# Side-chain chemistry at the interface with a DUF3168 domain

A binder for this site on the DUF3168 domain-containing protein from Pseudonocardiaceae must satisfy unlike surfaces at once: a proline-rich loop suited to nonpolar packing, a helix whose acids and amides need partners in place of water, and a sheet offering backbone hydrogen bonds. The starting minibinder approaches them with a helical body and an arginine-rich tail.

Target sequence: MNDSIDYARQVSQAVLDRLGDLSPPWQVLAVEEHVETAAPPPGLTMPNSLLVTIGGGDGSVQVYFSLDVPVDEATVATAGQIQDHAIEESVGAALPPCPGHRHPLSARLIDGVANWVCPHDATYHREPILPPD

Starting binder: HELSPEEMIELIDEVIEMAEELLEEIKKENGPSAEENAEELEEIIEQLKELREKVEEGDEEDREELYEEFQRLVRKFWQIYQQFLARRRRRRRR

This is the structural model for those sequences.
Amino acid sequence: MNDSIDYARQVSQAVLDRLGDLSPPWQVLAVEEHVETAAPPPGLTMPNSLLVTIGGGDGSVQVYFSLDVPVDEATVATAGQIQDHAIEESVGAALPPCPGHRHPLSARLIDGVANWVCPHDATYHREPILPPD
Amino acid sequence: HELSPEEMIELIDEVIEMAEELLEEIKKENGPSAEENAEELEEIIEQLKELREKVEEGDEEDREELYEEFQRLVRKFWQIYQQFLARRRRRRRR
């Protein structure tokens, strides 16, 4: 549990760092076990997630880090959630910017590893969401 | 779980219905995550329909593998549903 919380915090921080200087700046405020209140879909008996709270200025948003999938898949999903909020808050800015283009990068799996990629051509630009050790 | 083929088909059909409803909602959204989620969800729906056919044709030796595949698809569906919910969550402090 502590290792997963540390990992979700690390992912969330790496995403915020890549998004750059949001105004006001965003911070990871909490990462905690999520108590699901909705009935899970048929066939899923133990949906497990962490809830990541990210705040800046007068507000906060919450995103999920899944414990039910491989960590790189969870990373892609969490990155996309944070990205969606950042783009909405910035009134549609291309965050993170795709180099040389006017559109944002997308979070995707490339050979099982979470990456930011050009959504039109992943060979044009890709970078790992988490730096390799 | 020890489901009959008929019970498994009912579960698959229920998830397909839920996924199709979610897809309709996601298509109303804009943004890169919503677009990726819609494409992935369409693939999940197609795979659930293929799985349904395999269950109907069903060799009992394959049923455990088919159930594992069903669970994998449902987990992917749930992850997309959570991303949908996250896009709608916002809290303010004052």

All structures and outcomes described here are computed from models of the interface, and none is measured.

## Along the binder's helices

The first trial makes the substitution Leu85Tyr in the binder's third helix, and the variant is probably a weaker binder than the starting design. The leucine only grazes target Tyr64. With tyrosine the complex cannot be modelled reliably, so the cause remains unknown.

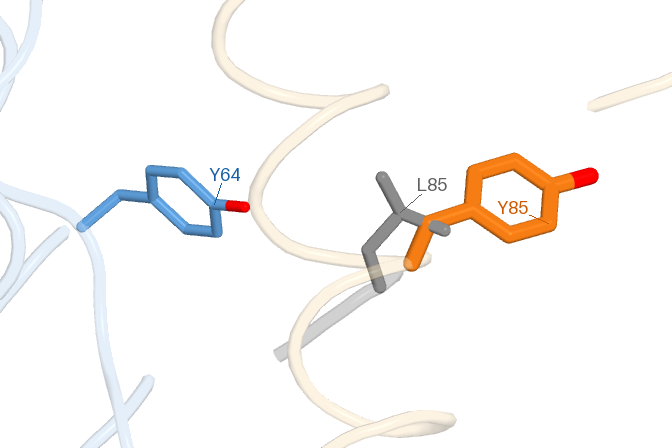
Binder substitution Leu85Tyr beside target Tyr64, with the old side chain in gray, the new one in orange and the target in blue. The close-ups each come from a single predicted structure, whose polar contacts are dashed; the text counts only contacts that most of the models share.

With Pro5Ala in the binder's first helix, predicted affinity holds. Neither residue makes lasting contact with the target, which probably explains the indifference. The starting design is retained.

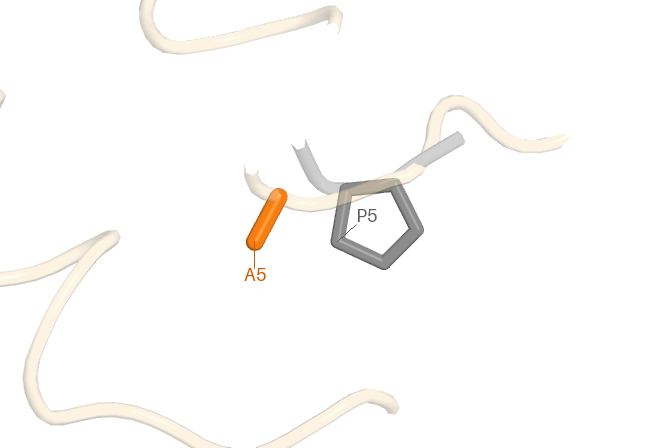
Binder substitution Pro5Ala, with no target residue near enough to draw.

Glu36Leu, in the binder's second helix, is likely neutral for binding and is not kept. The glutamate forms a salt bridge with target Arg108, whereas leucine simply rests against that arginine. The ion pair may contribute little, since charged groups give up favorable hydration to meet.

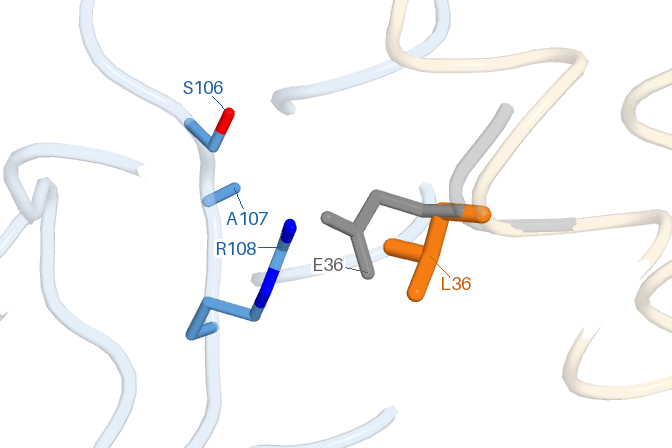
Binder substitution Glu36Leu with target Ser106, Ala107 and Arg108.

## The target's helix and proline-rich loop

The Ser33Asn variant, altered in the loop before the binder's second helix, is probably a far stronger binder than the starting design. Serine hydrogen-bonds only to target Asp84. Asparagine keeps that bond, packs against the aspartate, and also bonds to target Gln83 and the backbone of target Gly80. Its amide reaches farther than a hydroxyl and carries both donors and an acceptor, which plausibly lets it span this polar patch. The variant becomes the best design so far.

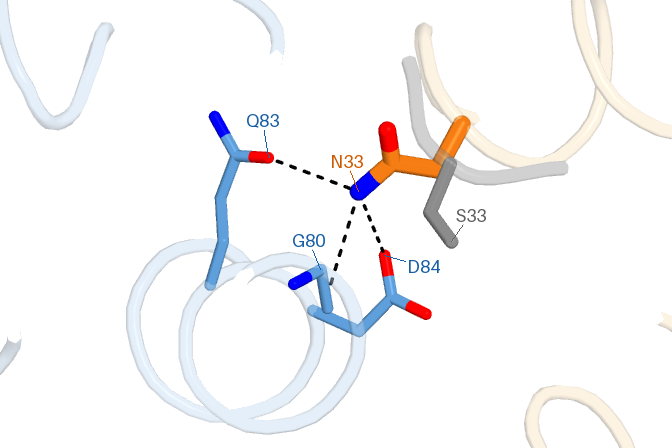
Binder substitution Ser33Asn with target Gly80, Gln83 and Asp84.

When Phe70Leu enters the binder's third helix, modelled affinity is about unchanged, and phenylalanine stays. The ring lies against target Gly43, which the smaller leucine no longer steadily reaches. Binder Val15 meanwhile moves from target Pro42 to Pro41, suggesting that packing on this loop can rearrange at little cost.

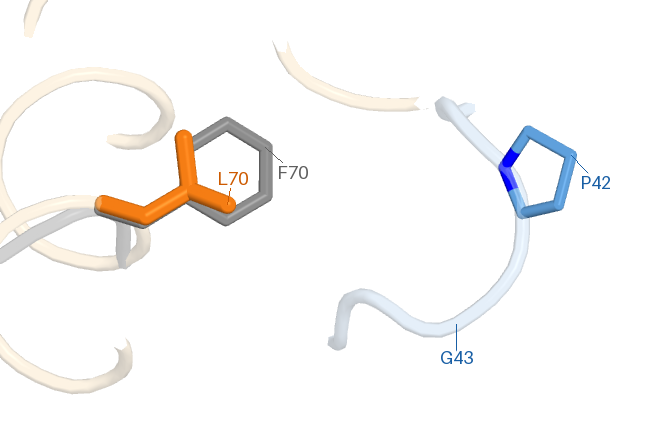
Binder substitution Phe70Leu with target Pro42 and Gly43.

## Around the arginine-rich tail

Arg89Ala, near the start of the binder's tail, is likely very detrimental relative to the best design so far. The arginine lies across target Leu51, Gln62 and Tyr64, hydrogen-bonds to the latter two, and pairs its backbone with that of Gln62. Alanine loses all of this and merely brushes target His85. The arginine appears to fasten the tail to the sheet, and it is retained.

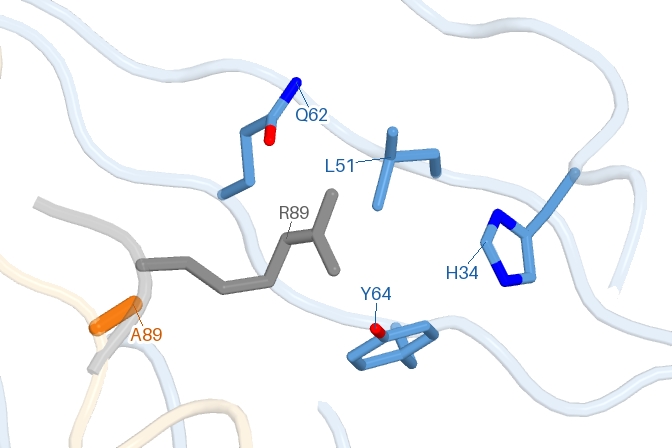
Binder substitution Arg89Ala with target Leu51, Gln62 and Tyr64.

The Arg87Lys variant, changed at the end of the binder's third helix, probably binds about as well as the best design so far, which stands. Lysine still packs against target Asp84 but lacks the arginine's salt bridge to it. That particular ion pair therefore seems dispensable.

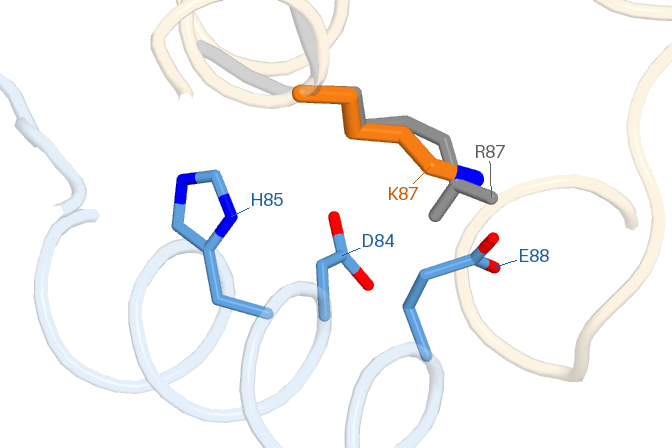
Binder substitution Arg87Lys with target Asp84, His85 and Glu88.

With Asn33Tyr in the binder's loop and Gln71Glu in its third helix, predicted affinity falls, and both are dropped. Tyrosine lies along target Ala77, Gly80 and Gln81 and bonds to target Asp84 through its backbone, but the amide's network is gone. Binder residue 71 only skims target Gly43 in either form. The lost hydrogen bonds are the likelier cause, although the added negative charge cannot be excluded.

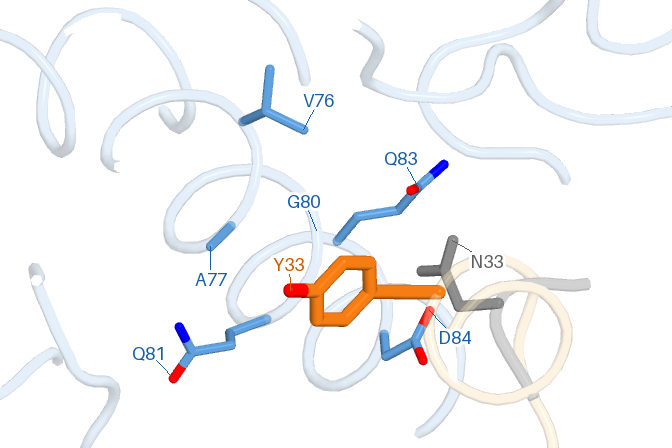
Binder substitution Asn33Tyr with target Ala77, Gly80, Gln81 and Asp84.

Glu36Tyr and Arg89Glu together are likely detrimental to binding and are not adopted. The tyrosine replaces the salt bridge to target Arg108 with packing, the glutamate finds no stable partner, and the binder shifts on the target. Because leucine is tolerated at binder position 36, suspicion falls on the lost grip at 89, though this trial does not separate them.

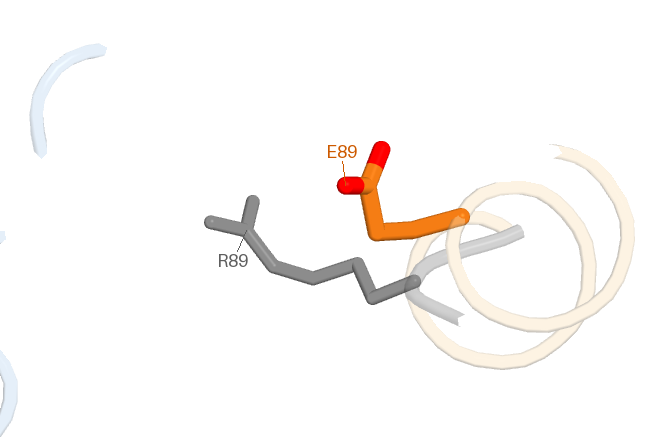
Binder substitution Arg89Glu, with the old binder laid onto the new pose and no target residue near enough to draw.

The variant with Arg89Met and Arg93His, both in the tail, is probably weaker than the best design so far and is set aside. Methionine preserves the packing on target Leu51, Gln62 and Tyr64 and the backbone pairing, but not the side-chain hydrogen bonds. Histidine keeps the backbone bond to target Asp58 and also touches target Gly59. Packing alone may be insufficient at binder position 89, though the histidine could share responsibility.

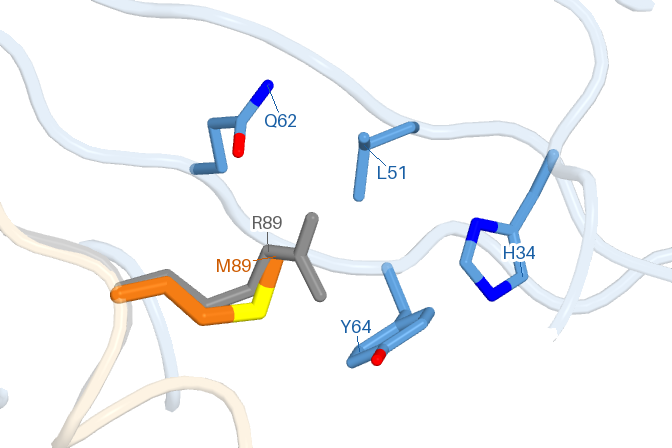
Binder substitution Arg89Met with target Leu51, Gln62 and Tyr64.

When Arg89Gln is introduced alone, computed affinity holds, and arginine remains in place. The binder adopts a shifted pose in which glutamine leaves target Leu51 and Tyr64, packs on target Val61 and Gln62, and hydrogen-bonds to the Gln62 backbone. Positive charge thus seems unnecessary here. A long side chain able to donate hydrogen bonds may suffice, although the shift complicates the comparison.

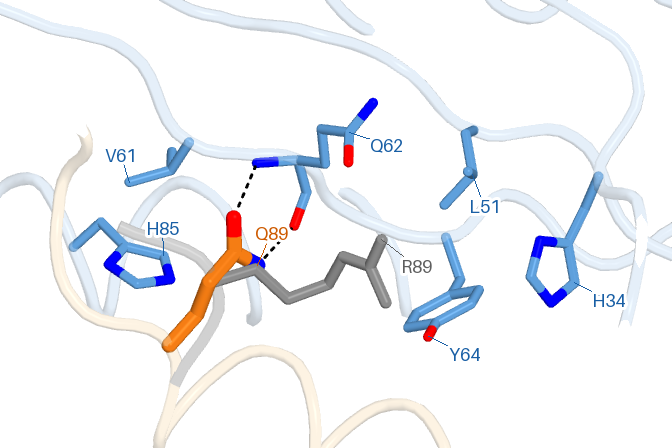
Binder substitution Arg89Gln with target Leu51, Val61, Gln62 and Tyr64.

## The binder's helical face and adjoining loops

Gln79Glu with Leu85Ala, both in the binder's third helix, is likely very detrimental to binding, and neither is kept. The glutamine hydrogen-bonds to target Glu73, while the leucine lies just within reach of target Tyr64. The variant yields no trustworthy arrangement to inspect. Repulsion between the glutamates is conceivable, but both variants lacking Leu85 fail to settle on the target, so the leucine may matter too.

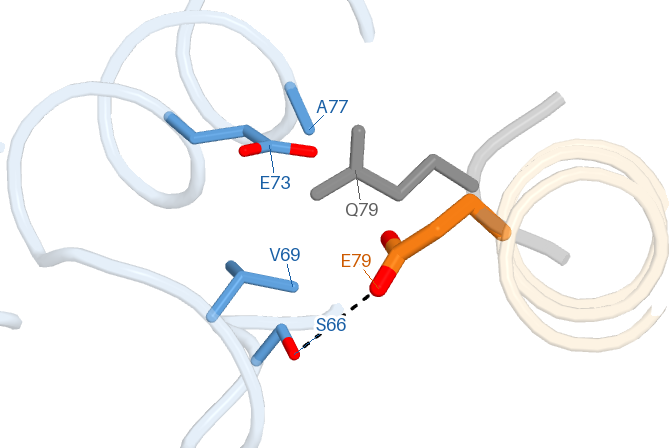
Binder substitution Gln79Glu with target Ser66, Val69, Glu73 and Ala77.

The variant combining Met18Ile and Glu36Pro, in the binder's first and second helices, probably matches the best design so far without displacing it. Methionine covers target Pro41 and Pro42, whereas the shorter isoleucine reaches only Pro41. The new proline gives up the salt bridge to target Arg108, again suggesting that this pair is expendable.

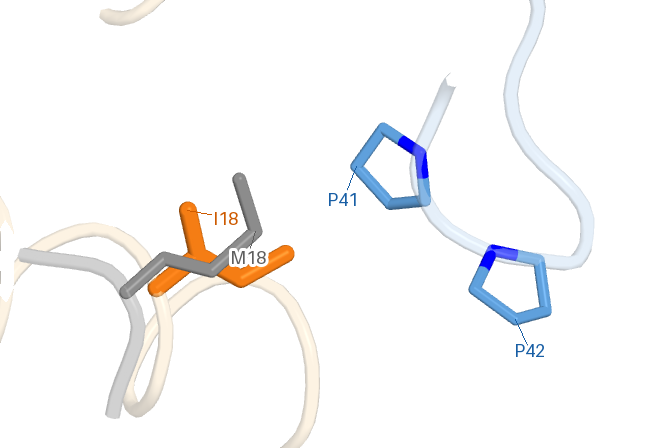
Binder substitution Met18Ile with target Pro41 and Pro42.

With Gln83Ala in the binder's third helix, predicted affinity rises, giving a new best design so far. The glutamine packs on target Gln81 and hydrogen-bonds to target Asp84 and the Gly80 backbone, whereas alanine has only slight contact with Gln81. These losses do not explain the gain. Alanine may stabilize the helix, or relieve crowding where binder Asn33 uses the same partners.

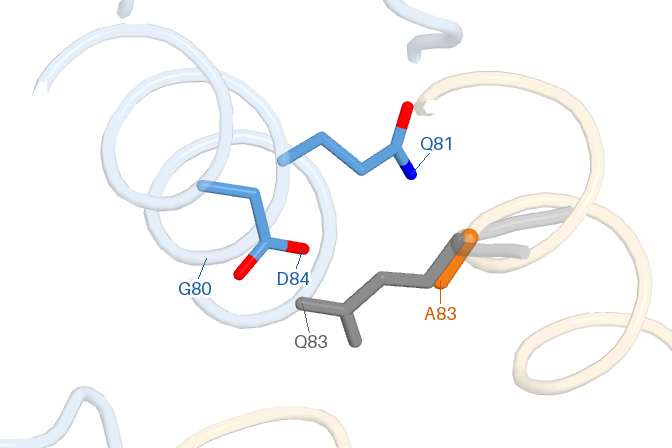
Binder substitution Gln83Ala with target Gly80, Gln81 and Asp84.

Gln82Tyr in the third helix, combined with Arg89Phe in the tail, is likely to weaken binding greatly, and the pair is discarded. Tyrosine exchanges a hydrogen bond to target Ser49 for one to target Glu36, and packs on target Pro47 as well as Tyr64. Phenylalanine touches target Gln62 and Tyr64 but loses Leu51 and all of the arginine's hydrogen bonds. This fits a preference for a long donor at binder position 89, though either ring could be responsible.

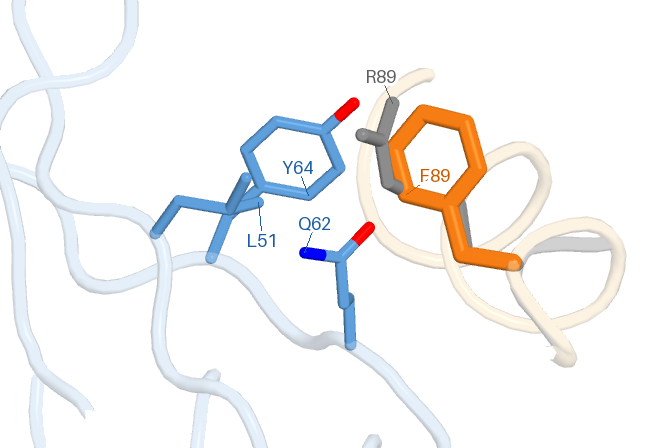
Binder substitution Arg89Phe with target Leu51, Gln62 and Tyr64.

The variant with Gly31Tyr in the binder's loop and Ile80Leu in its third helix is probably stronger than the best design so far, and both are carried forward. Tyrosine packs against target Asp84, where glycine has no lasting contact. Binder Pro32 now touches that aspartate too, and the backbone of binder Asn33 bonds to it. Binder residue 80 has no steady target contact in either form. A better-seated loop is a plausible explanation, but leucine could act within the binder's fold.

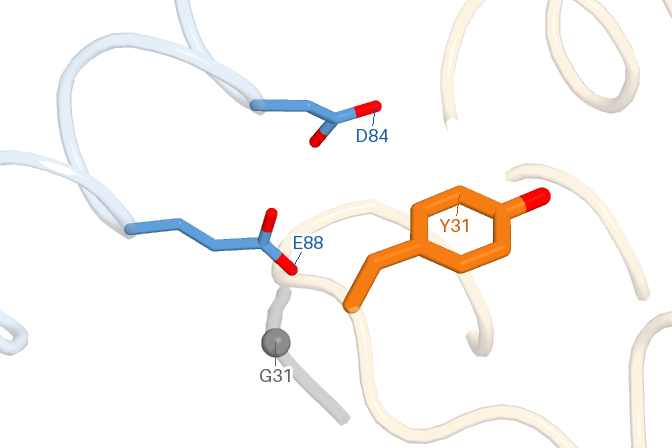
Binder substitution Gly31Tyr with target Asp84 and Glu88.

## The interface as a whole

The overall best design carries Gly31Tyr, Ser33Asn, Ile80Leu and Gln83Ala. Its interface is modelled with confidence, and it is predicted to bind far more strongly than the starting design.

Final binder: HELSPEEMIELIDEVIEMAEELLEEIKKENYPNAEENAEELEEIIEQLKELREKVEEGDEEDREELYEEFQRLVRKFWQLYQAFLARRRRRRRR

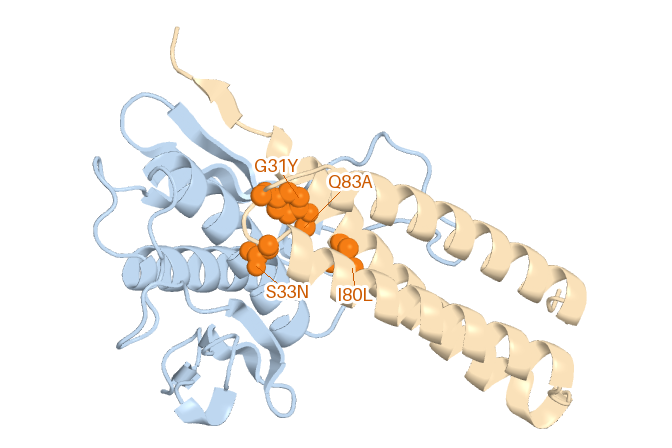
The final complex, with the target in pale blue, the binder in pale orange and side chains that differ from the start as orange spheres.

Against the target's helix around Asp84, the predictions favor a compact amide at binder position 33 and a small side chain at 83, with Tyr31 and Leu80 supported only as a pair. On the target's sheet they favor a long hydrogen-bond donor at binder position 89, arginine or glutamine, while the backbones of binder Arg91 and Arg93 pair with target Ser60 and Asp58. Binder Leu11, Val15, Met18, Val74, Phe77 and Trp78 supply nonpolar cover for the proline-rich loop, although most are untested.

The salt bridges from binder positions 36 and 87 appear optional. The predictions argue against alanine at binder position 89 and tyrosine at 85. Less certainly, because they appear only in paired substitutions, they also disfavor acidic or nonpolar residues at 89, tyrosine at 33 or 82, alanine at 85, and an acid at 79 facing target Glu73.